Client: My target is a nuclear transport factor 2 family protein from Amycolatopsis: MAHEELIDLEQQGWQALMATPAAARKFYDSVFDDRVVVLLSDLPPIRARDEALDALCGAVWEEFRLHGLRCVQVSEGTGVVRYSIAATRSALPYSAQVSSVYARRAGGWKLTFHQRTRR

The starting design is a 66-residue minibinder: DIEKIKIKFSYNGEIVYLVIVIDPGTKIVYIEVDRDLRKKYGNKDLVKEIYEIFKFIFKDFELVEK

The two are predicted to dock like this:
Amino acid sequence: MAHEELIDLEQQGWQALMATPAAARKFYDSVFDDRVVVLLSDLPPIRARDEALDALCGAVWEEFRLHGLRCVQVSEGTGVVRYSIAATRSALPYSAQVSSVYARRAGGWKLTFHQRTRR
Amino acid sequence: DIEKIKIKFSYNGEIVYLVIVIDPGTKIVYIEVDRDLRKKYGNKDLVKEIYEIFKFIFKDFELVEK
Repeated sequence: MAHEELIDLEQQGWQALMATPAAARKFYDSVFDDRVVVLLSDLPPIRARDEALDALCGAVWEEFRLHGLRCVQVSEGTGVVRYSIAATRSALPYSAQVSSVYARRAGGWKLTFHQRTRR
Repeated sequence: DIEKIKIKFSYNGEIVYLVIVIDPGTKIVYIEVDRDLRKKYGNKDLVKEIYEIFKFIFKDFELVEK
């Protein structure tokens, strides 16, 4: 089921973030669409792949918990994953509302949009 | 069912709030940009740039401008 696969991909991303920066970078490099857009809190939009990798993979993540994790497949080729997260980011509390959009490409589902809005 | 994603980001030193509206039935996506922000920038760089940022995010959908 496509929605199970997209939920698994989103969870794998957080598991990689908690593991090591290298593991996180490898994971996101494999799933980022060529035109990925990343929106992090109150920062300007990130539209360059390498900048997006640096922004997502630079912090040390611990003790994460996802709440209300759900996927809405809005078309055969597009799914939206939404949830809230509570975690420790570089030794400080972090919480956010998160939305990710995946698009089906020839090589599988690719992350086209990832946004976090801190609470 | 209509899916709405509320987003917040920084542009030119200002905080932008907008809503991405996804209609699976029509396969149309559009962006609701706050009226005060639209008046401040008119139909200039910010509004066009917002649409360019989101142009290719949704496969099988047509992004339309309001």

How does it sit?

Consultant: Every structure and binding effect discussed here is computed, not measured. The binder's first strand and second helix lie against the target's sheet. Binder Ile7, Phe9, Ile53, Phe54 and Ile57 cover a hydrophobic patch formed by target Val37, Leu39, Pro45, Val101 and Phe113. Binder Glu3 forms salt bridges with target Arg70 and Arg82.

Client: What about methionine in place of Ile53, valine in place of Ile57 and glutamate in place of Asp60?

Consultant: This candidate is predicted to be helpful and becomes the parent sequence. Met53 still covers target Val37 and Pro45 but leaves Arg47, while Val57 keeps isoleucine's hydrophobic partners. The longer Glu60 hydrogen-bonds to target Thr78 as well as Ser75. No single mutation can take the credit.

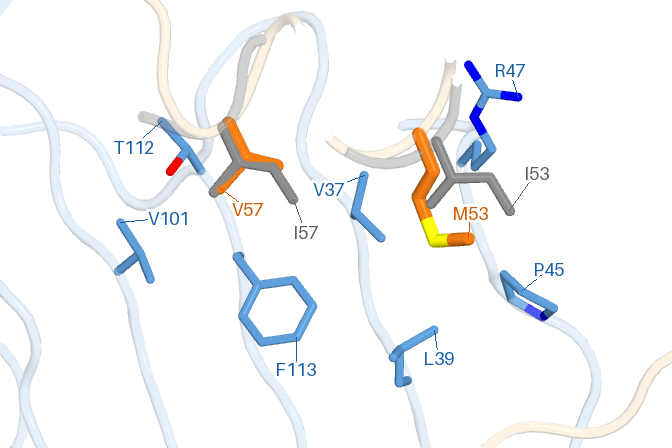
Valine in place of Ile57 and methionine in place of Ile53 near target Val37 and Phe113, with old side chains gray, new ones orange and target residues blue. Only one of the repeated predictions is pictured each time, with dashes for its possible hydrogen bonds; the text goes by what most predictions agree on, which may be fewer bonds.

Client: And aspartate in place of Glu3, leucine in place of Phe9 and serine in place of Val57?

Consultant: That is predicted to be very damaging. Asp3 keeps target Arg82 but loses Arg70, Leu9 loses target Pro45, and Ser57 gives up target Val37 and Phe113. The smaller side chains probably leave too much uncovered.

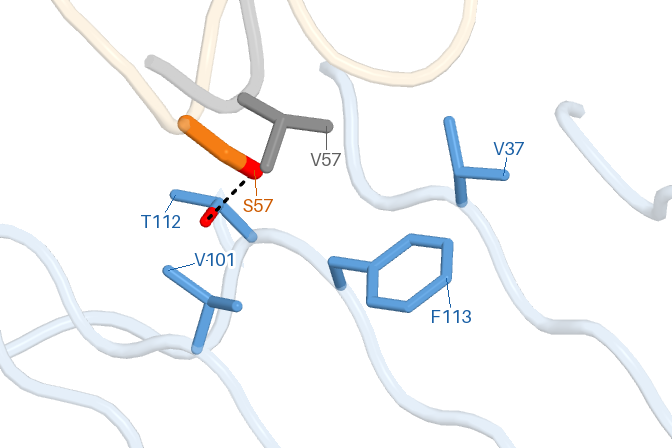
Serine in place of Val57, with target Val37, Val101, Thr112 and Phe113.

Client: Suppose aspartate in place of Glu3 comes with isoleucine in place of Lys59 and histidine in place of Phe61?

Consultant: The combination is computed to be strongly unfavorable. Position 3 loses its salt bridges, and His61 only grazes target Val74, where phenylalanine rests against Val74, Ser75 and Thr78. Removing Lys59's positive charge from beside target Arg105 apparently cannot compensate.

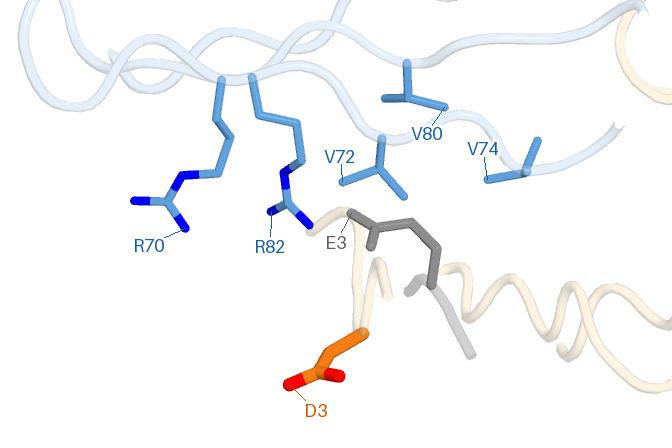
Aspartate in place of Glu3, with target Arg70, Val72 and Arg82.

Client: How about lysine in place of Glu3, isoleucine in place of Lys59 and aspartate in place of Glu60?

Consultant: These are predicted to destabilize the complex greatly. The binder sits differently, with Lys3 lacking a steady partner, Ile59 moving to the area around target Ser99, and Asp60 pairing with target Arg119. Repulsion between Lys3 and the target's arginines may disfavor the original arrangement.

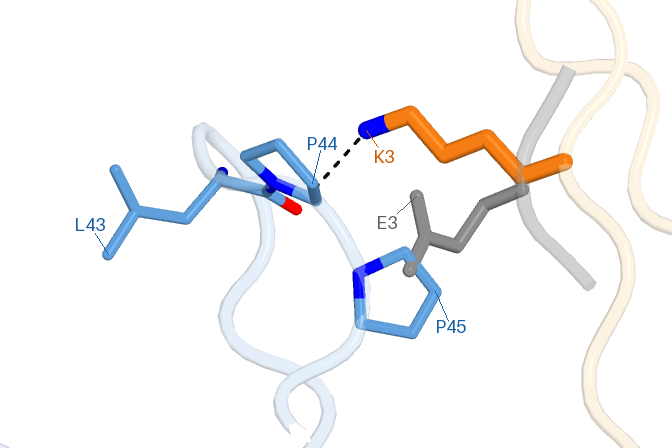
Lysine in place of Glu3, with the old binder overlaid on the new pose and target Leu43, Pro44 and Pro45 drawn.

Client: What of proline in place of Ser10, valine in place of Phe56 and isoleucine in place of Lys59?

Consultant: They are predicted to be very harmful. Proline has no amide hydrogen, which plausibly explains the loss of Ser10's backbone hydrogen bond with target Leu43. Val56 still meets target Arg35 and Ile59 skims target Arg105, but binder Glu3 loses target Arg70.

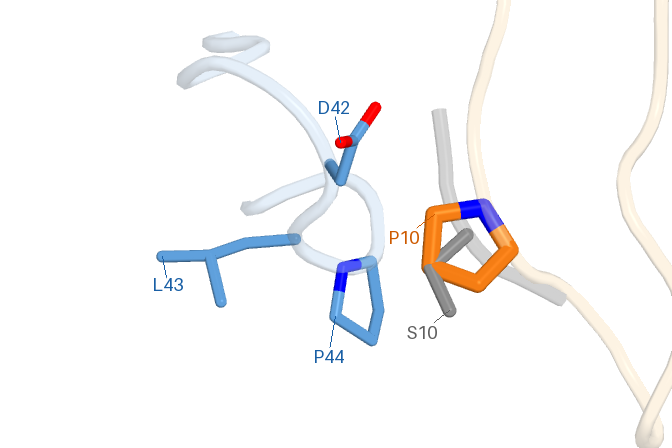
Proline in place of Ser10, beside target Asp42, Leu43 and Pro44.

Client: And valine in place of Ile7, with leucine in place of both Phe56 and Val57?

Consultant: This candidate is computed to be highly unfavorable. Leu56 scarcely reaches target Arg35, and Leu57 loses target Val101, although Val7 adds target Leu39 and Gln115. Leucine's shape may fit the helix face poorly.

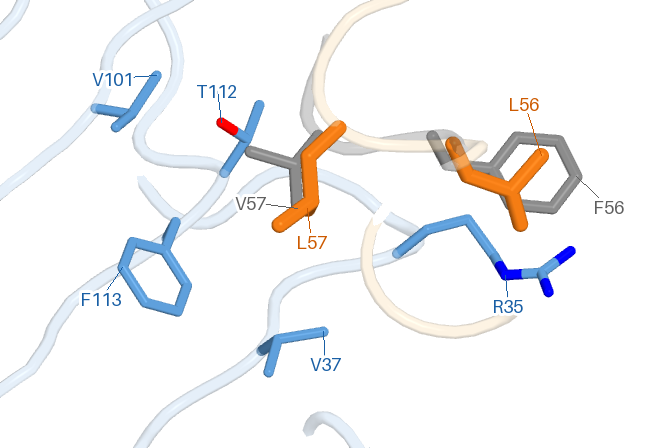
Leucine in place of Val57 and Phe56, with target Arg35, Val37 and Val101.

Client: What happens with isoleucine in place of Pro24, asparagine in place of Glu49 and phenylalanine in place of Met53?

Consultant: They are predicted to destabilize the complex severely. Contacts at positions 24 and 49 hardly change. Phe53 trades target Pro45 for Phe113, while binder Val57 loses target Thr112 and Phe113, suggesting that the ring crowds its neighbor.

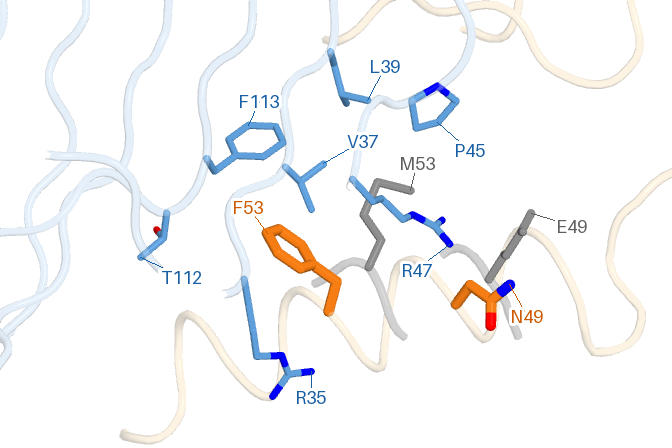
Phenylalanine in place of Met53 and asparagine in place of Glu49, with target Pro45, Arg47 and Phe113.

Client: How do glutamine in place of Lys6, isoleucine in place of Lys8 and tyrosine in place of Lys59 fare?

Consultant: They are predicted to be harmless but bring no gain, so the parent sequence stays. Positions 6 and 8 keep their backbone hydrogen bonds to target Gln115. Ile8 gives up a salt bridge with target Asp42 and touches Thr117, while Tyr59 leans on target Arg105. These changes may offset each other.

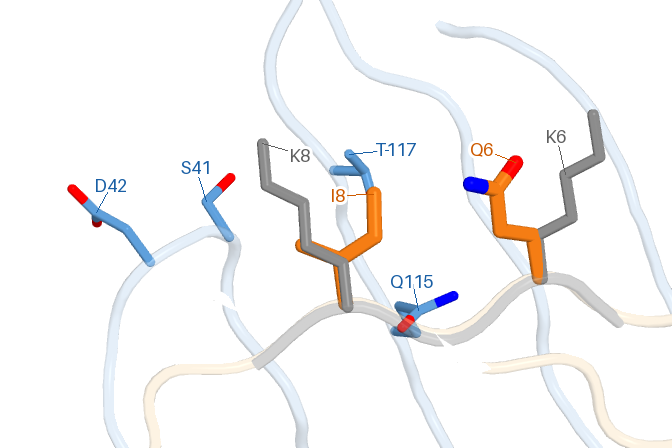
Isoleucine in place of Lys8 and glutamine in place of Lys6, with target Asp42, Gln115 and Thr117.

Client: What about valine in place of Ile7, leucine in place of Met53 and asparagine in place of Phe56?

Consultant: This set is predicted to be tolerated, about level with the parent sequence, and is not kept. Val7 shifts from target Phe113 to Leu39, Leu53 retains target Val37 and Pro45, and Asn56 hydrogen-bonds to target Arg35. Since valine is acceptable here, the leucines at 56 and 57 look likelier culprits in the earlier Val7 candidate.

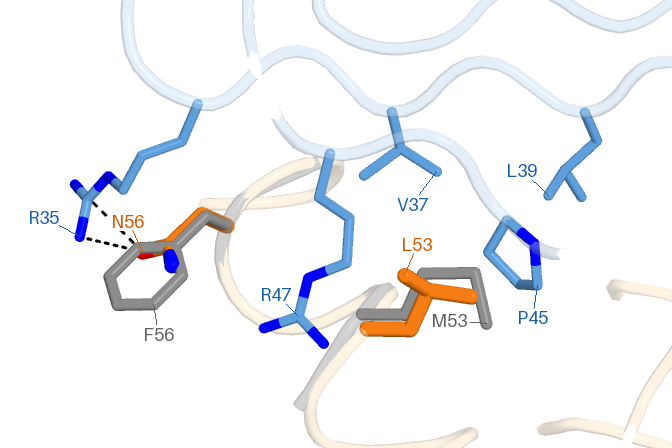
Leucine in place of Met53 and asparagine in place of Phe56, with target Arg35, Val37 and Pro45.

Client: And valine in place of Lys8, methionine in place of Ile22 and tyrosine in place of Phe58?

Consultant: That is computed to be unfavorable. Val8 loses the salt bridge to target Asp42, and binder positions 6 and 8 lose their backbone bonds to target Gln115. Met22 adds target Val80, and Tyr58 keeps target Val101. The tolerated Ile8 candidate also lacks that salt bridge, so the cause probably lies elsewhere.

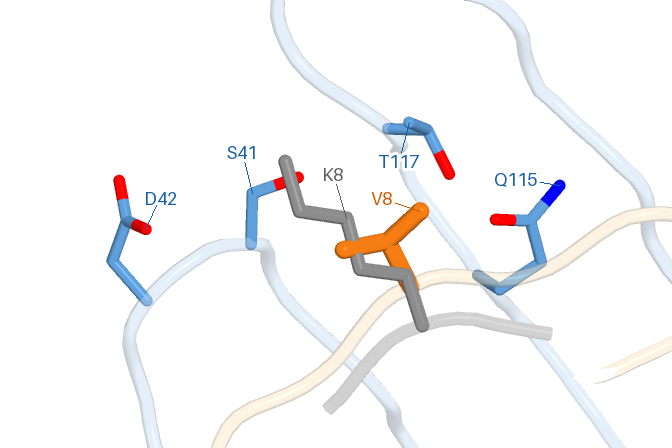
Valine in place of Lys8, with target Asp42, Gln115 and Thr117.

Client: What of leucine in place of Ile5, with tyrosine in place of both Ile15 and Phe56?

Consultant: Together they are predicted to stabilize the complex, and this becomes the parent sequence. Leu5 moves from target Val80 to Arg82 and Ser99. Tyr15 hydrogen-bonds to target Asp42, which isoleucine merely touches. Tyr56 stays against target Arg35 and adds hydrogen bonds to Asp33 and Arg105. Hydroxyl groups seem to suit this charged rim, though binder Lys8 loses its salt bridge.

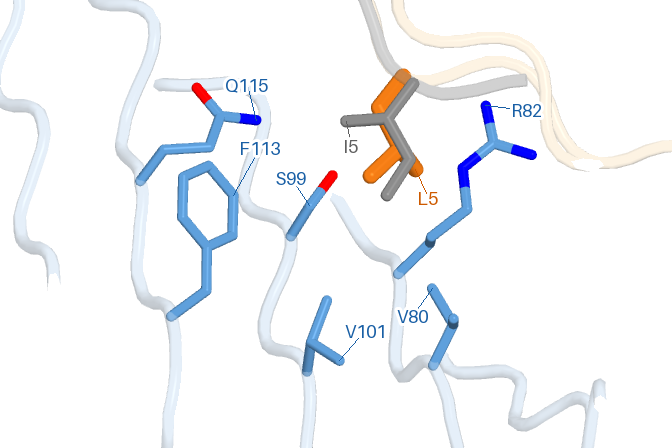
Leucine in place of Ile5, with target Val80, Arg82 and Ser99.

Client: How about proline in place of Lys6, methionine in place of Pro24 and asparagine in place of Tyr56?

Consultant: The effect is predicted to be neutral, leaving the parent sequence unchanged. Position 6's backbone bond switches from target Thr117 to Gln115, and Met24 adds target Val72. Asn56 loses target Asp33 but hydrogen-bonds to Arg35 and, through backbone, Arg105, perhaps an even exchange.

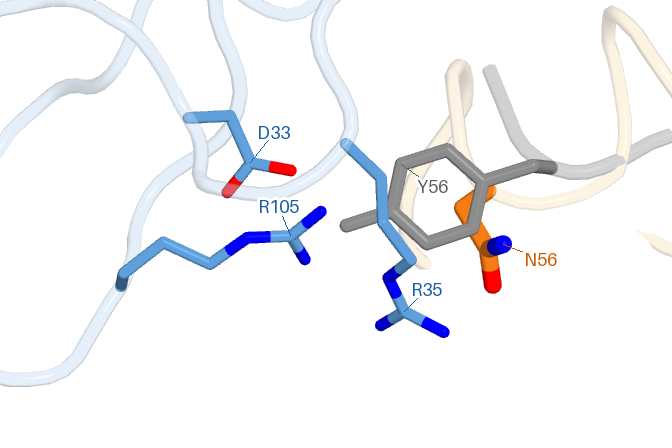
Asparagine in place of Tyr56, with target Asp33, Arg35 and Arg105.

Client: And phenylalanine in place of Ile7's neighbor Leu5, leucine in place of Ile7 and tryptophan in place of Phe54?

Consultant: This candidate is predicted to be very harmful. Phe5 trades target Ser99 for Val80, Leu7 keeps the same partners, and Trp54 reaches beyond target Phe113 to Val80 and Val101. Binder Lys8, however, loses hydrogen bonds to target Thr117 and Arg118. The extra bulk may displace the first strand.

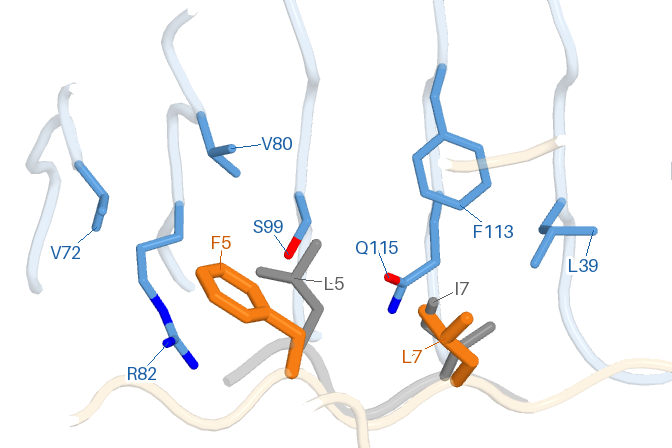
Leucine in place of Ile7 and phenylalanine in place of Leu5, with target Leu39, Val80 and Phe113.

Client: What happens with tyrosine in place of Phe9, methionine in place of Phe54 and histidine in place of Phe58?

Consultant: They are predicted to be severely damaging. The binder cannot be placed reliably, so its new contacts are unknown. The original phenylalanines cover target Leu39, Pro45, Phe113 and Val101, a surface probably ill suited to more polar replacements.

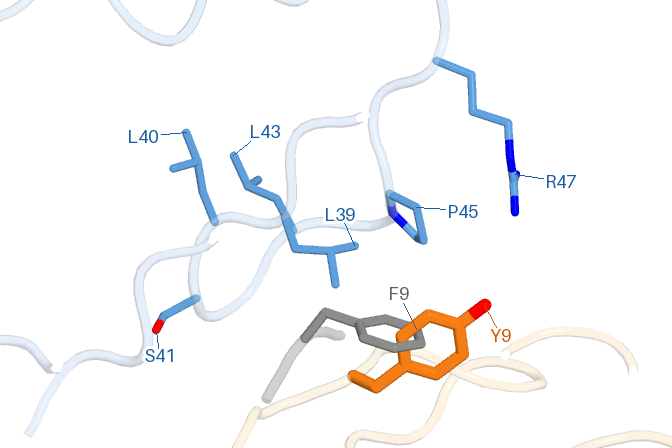
Tyrosine in place of Phe9, with target Leu39, Leu43 and Pro45.

Client: What about arginine in place of Lys6, lysine in place of Met53 and tyrosine in place of Lys59?

Consultant: That is computed to be strongly unfavorable, with no dependable binding geometry. Met53 lies against target Val37, Leu39, Pro45 and Arg47, so lysine would put positive charge on hydrophobic surface beside an arginine. It is the likeliest cause, especially as Tyr59 appears in a tolerated candidate.

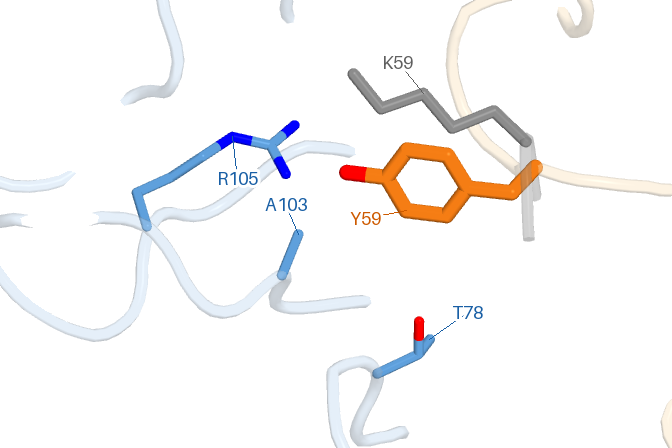
Tyrosine in place of Lys59, overlaid on the earlier design's pose, with target Thr78, Ala103 and Arg105.

Client: How do serine in place of Glu3, leucine in place of Phe9 and glutamate in place of Lys59 fare?

Consultant: They are predicted to destabilize the complex greatly. Ser3 loses the salt bridges, Leu9 loses target Pro45, and binder Leu5 leaves target Arg82 and Ser99. Glu59 pairs with target Arg35 and Arg105, but that apparently falls short of repaying the losses.

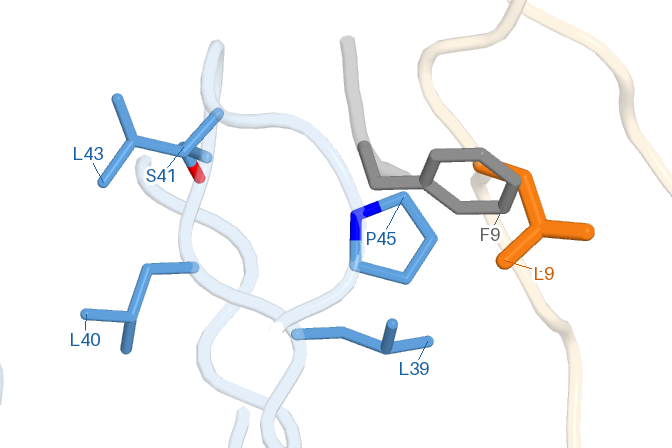
Leucine in place of Phe9, with target Leu39, Leu43 and Pro45.

Client: And tyrosine in place of Ile7, arginine in place of Lys27 and alanine in place of Glu60?

Consultant: This set is predicted to be highly damaging. Ala60 cannot make glutamate's hydrogen bonds to target Ser75 and Thr78, and Arg27 finds no lasting partner. Tyr7 adds a hydrogen bond to target Ser99, but binder Lys6 and Lys8 lose their backbone bonds to target Thr117, possibly through crowding.

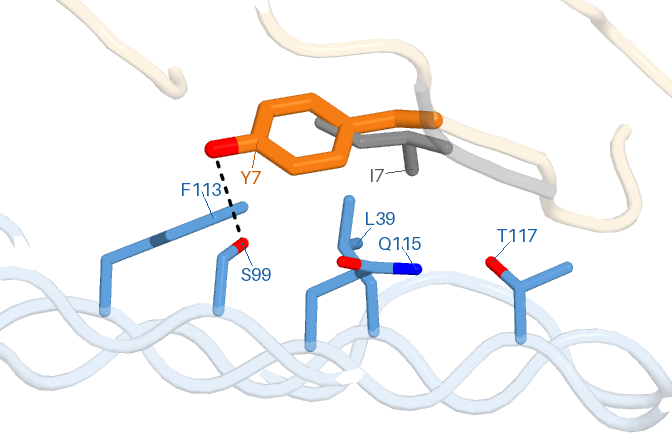
Tyrosine in place of Ile7, with target Leu39, Ser99, Phe113 and Thr117.

Client: Which design comes out best overall?

Consultant: The predictions favor the one carrying Leu5, Tyr15, Met53, Tyr56, Val57 and Glu60: DIEKLKIKFSYNGEYVYLVIVIDPGTKIVYIEVDRDLRKKYGNKDLVKEIYEMFKYVFKEFELVEK

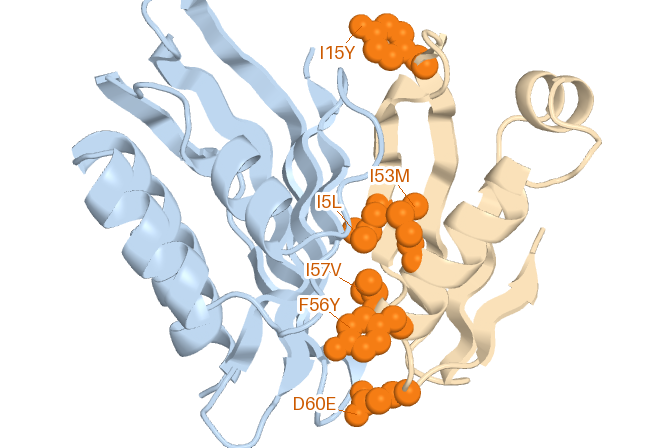
The final complex, with the target pale blue, the binder pale orange and side chains that differ from the start as orange spheres.

Client: So what does this target want from a binder?

Consultant: The mutations come in groups, so individual preferences are inferences. At the center, the predictions favor hydrophobic side chains of matched size: isoleucine or valine at binder position 7, methionine or leucine at 53, valine at 57, and phenylalanines at 9, 54 and 58. These cover target Val37, Leu39, Pro45, Val101 and Phe113. Binder Leu5 and Phe61 extend the contact toward target Ser99 and Val74, respectively.

Around the rim, they favor polar groups with enough reach: binder Glu3 for target Arg70 and Arg82, Glu60 for target Ser75 and Thr78, Tyr15 for target Asp42, and tyrosine or asparagine at 56 beside target Arg35. The first strand's backbone hydrogen bonds, including Ser10's, look worth preserving, while side chains at 6 and 8 seem freer to vary.

The predictions disfavor candidates that shorten Glu3 or reverse its charge, strip Glu60's carboxylate, put proline at 10, bring polar groups onto the hydrophobic patch, or add aromatic bulk at 5, 7, 53 or 54, even when that bulk makes new contacts.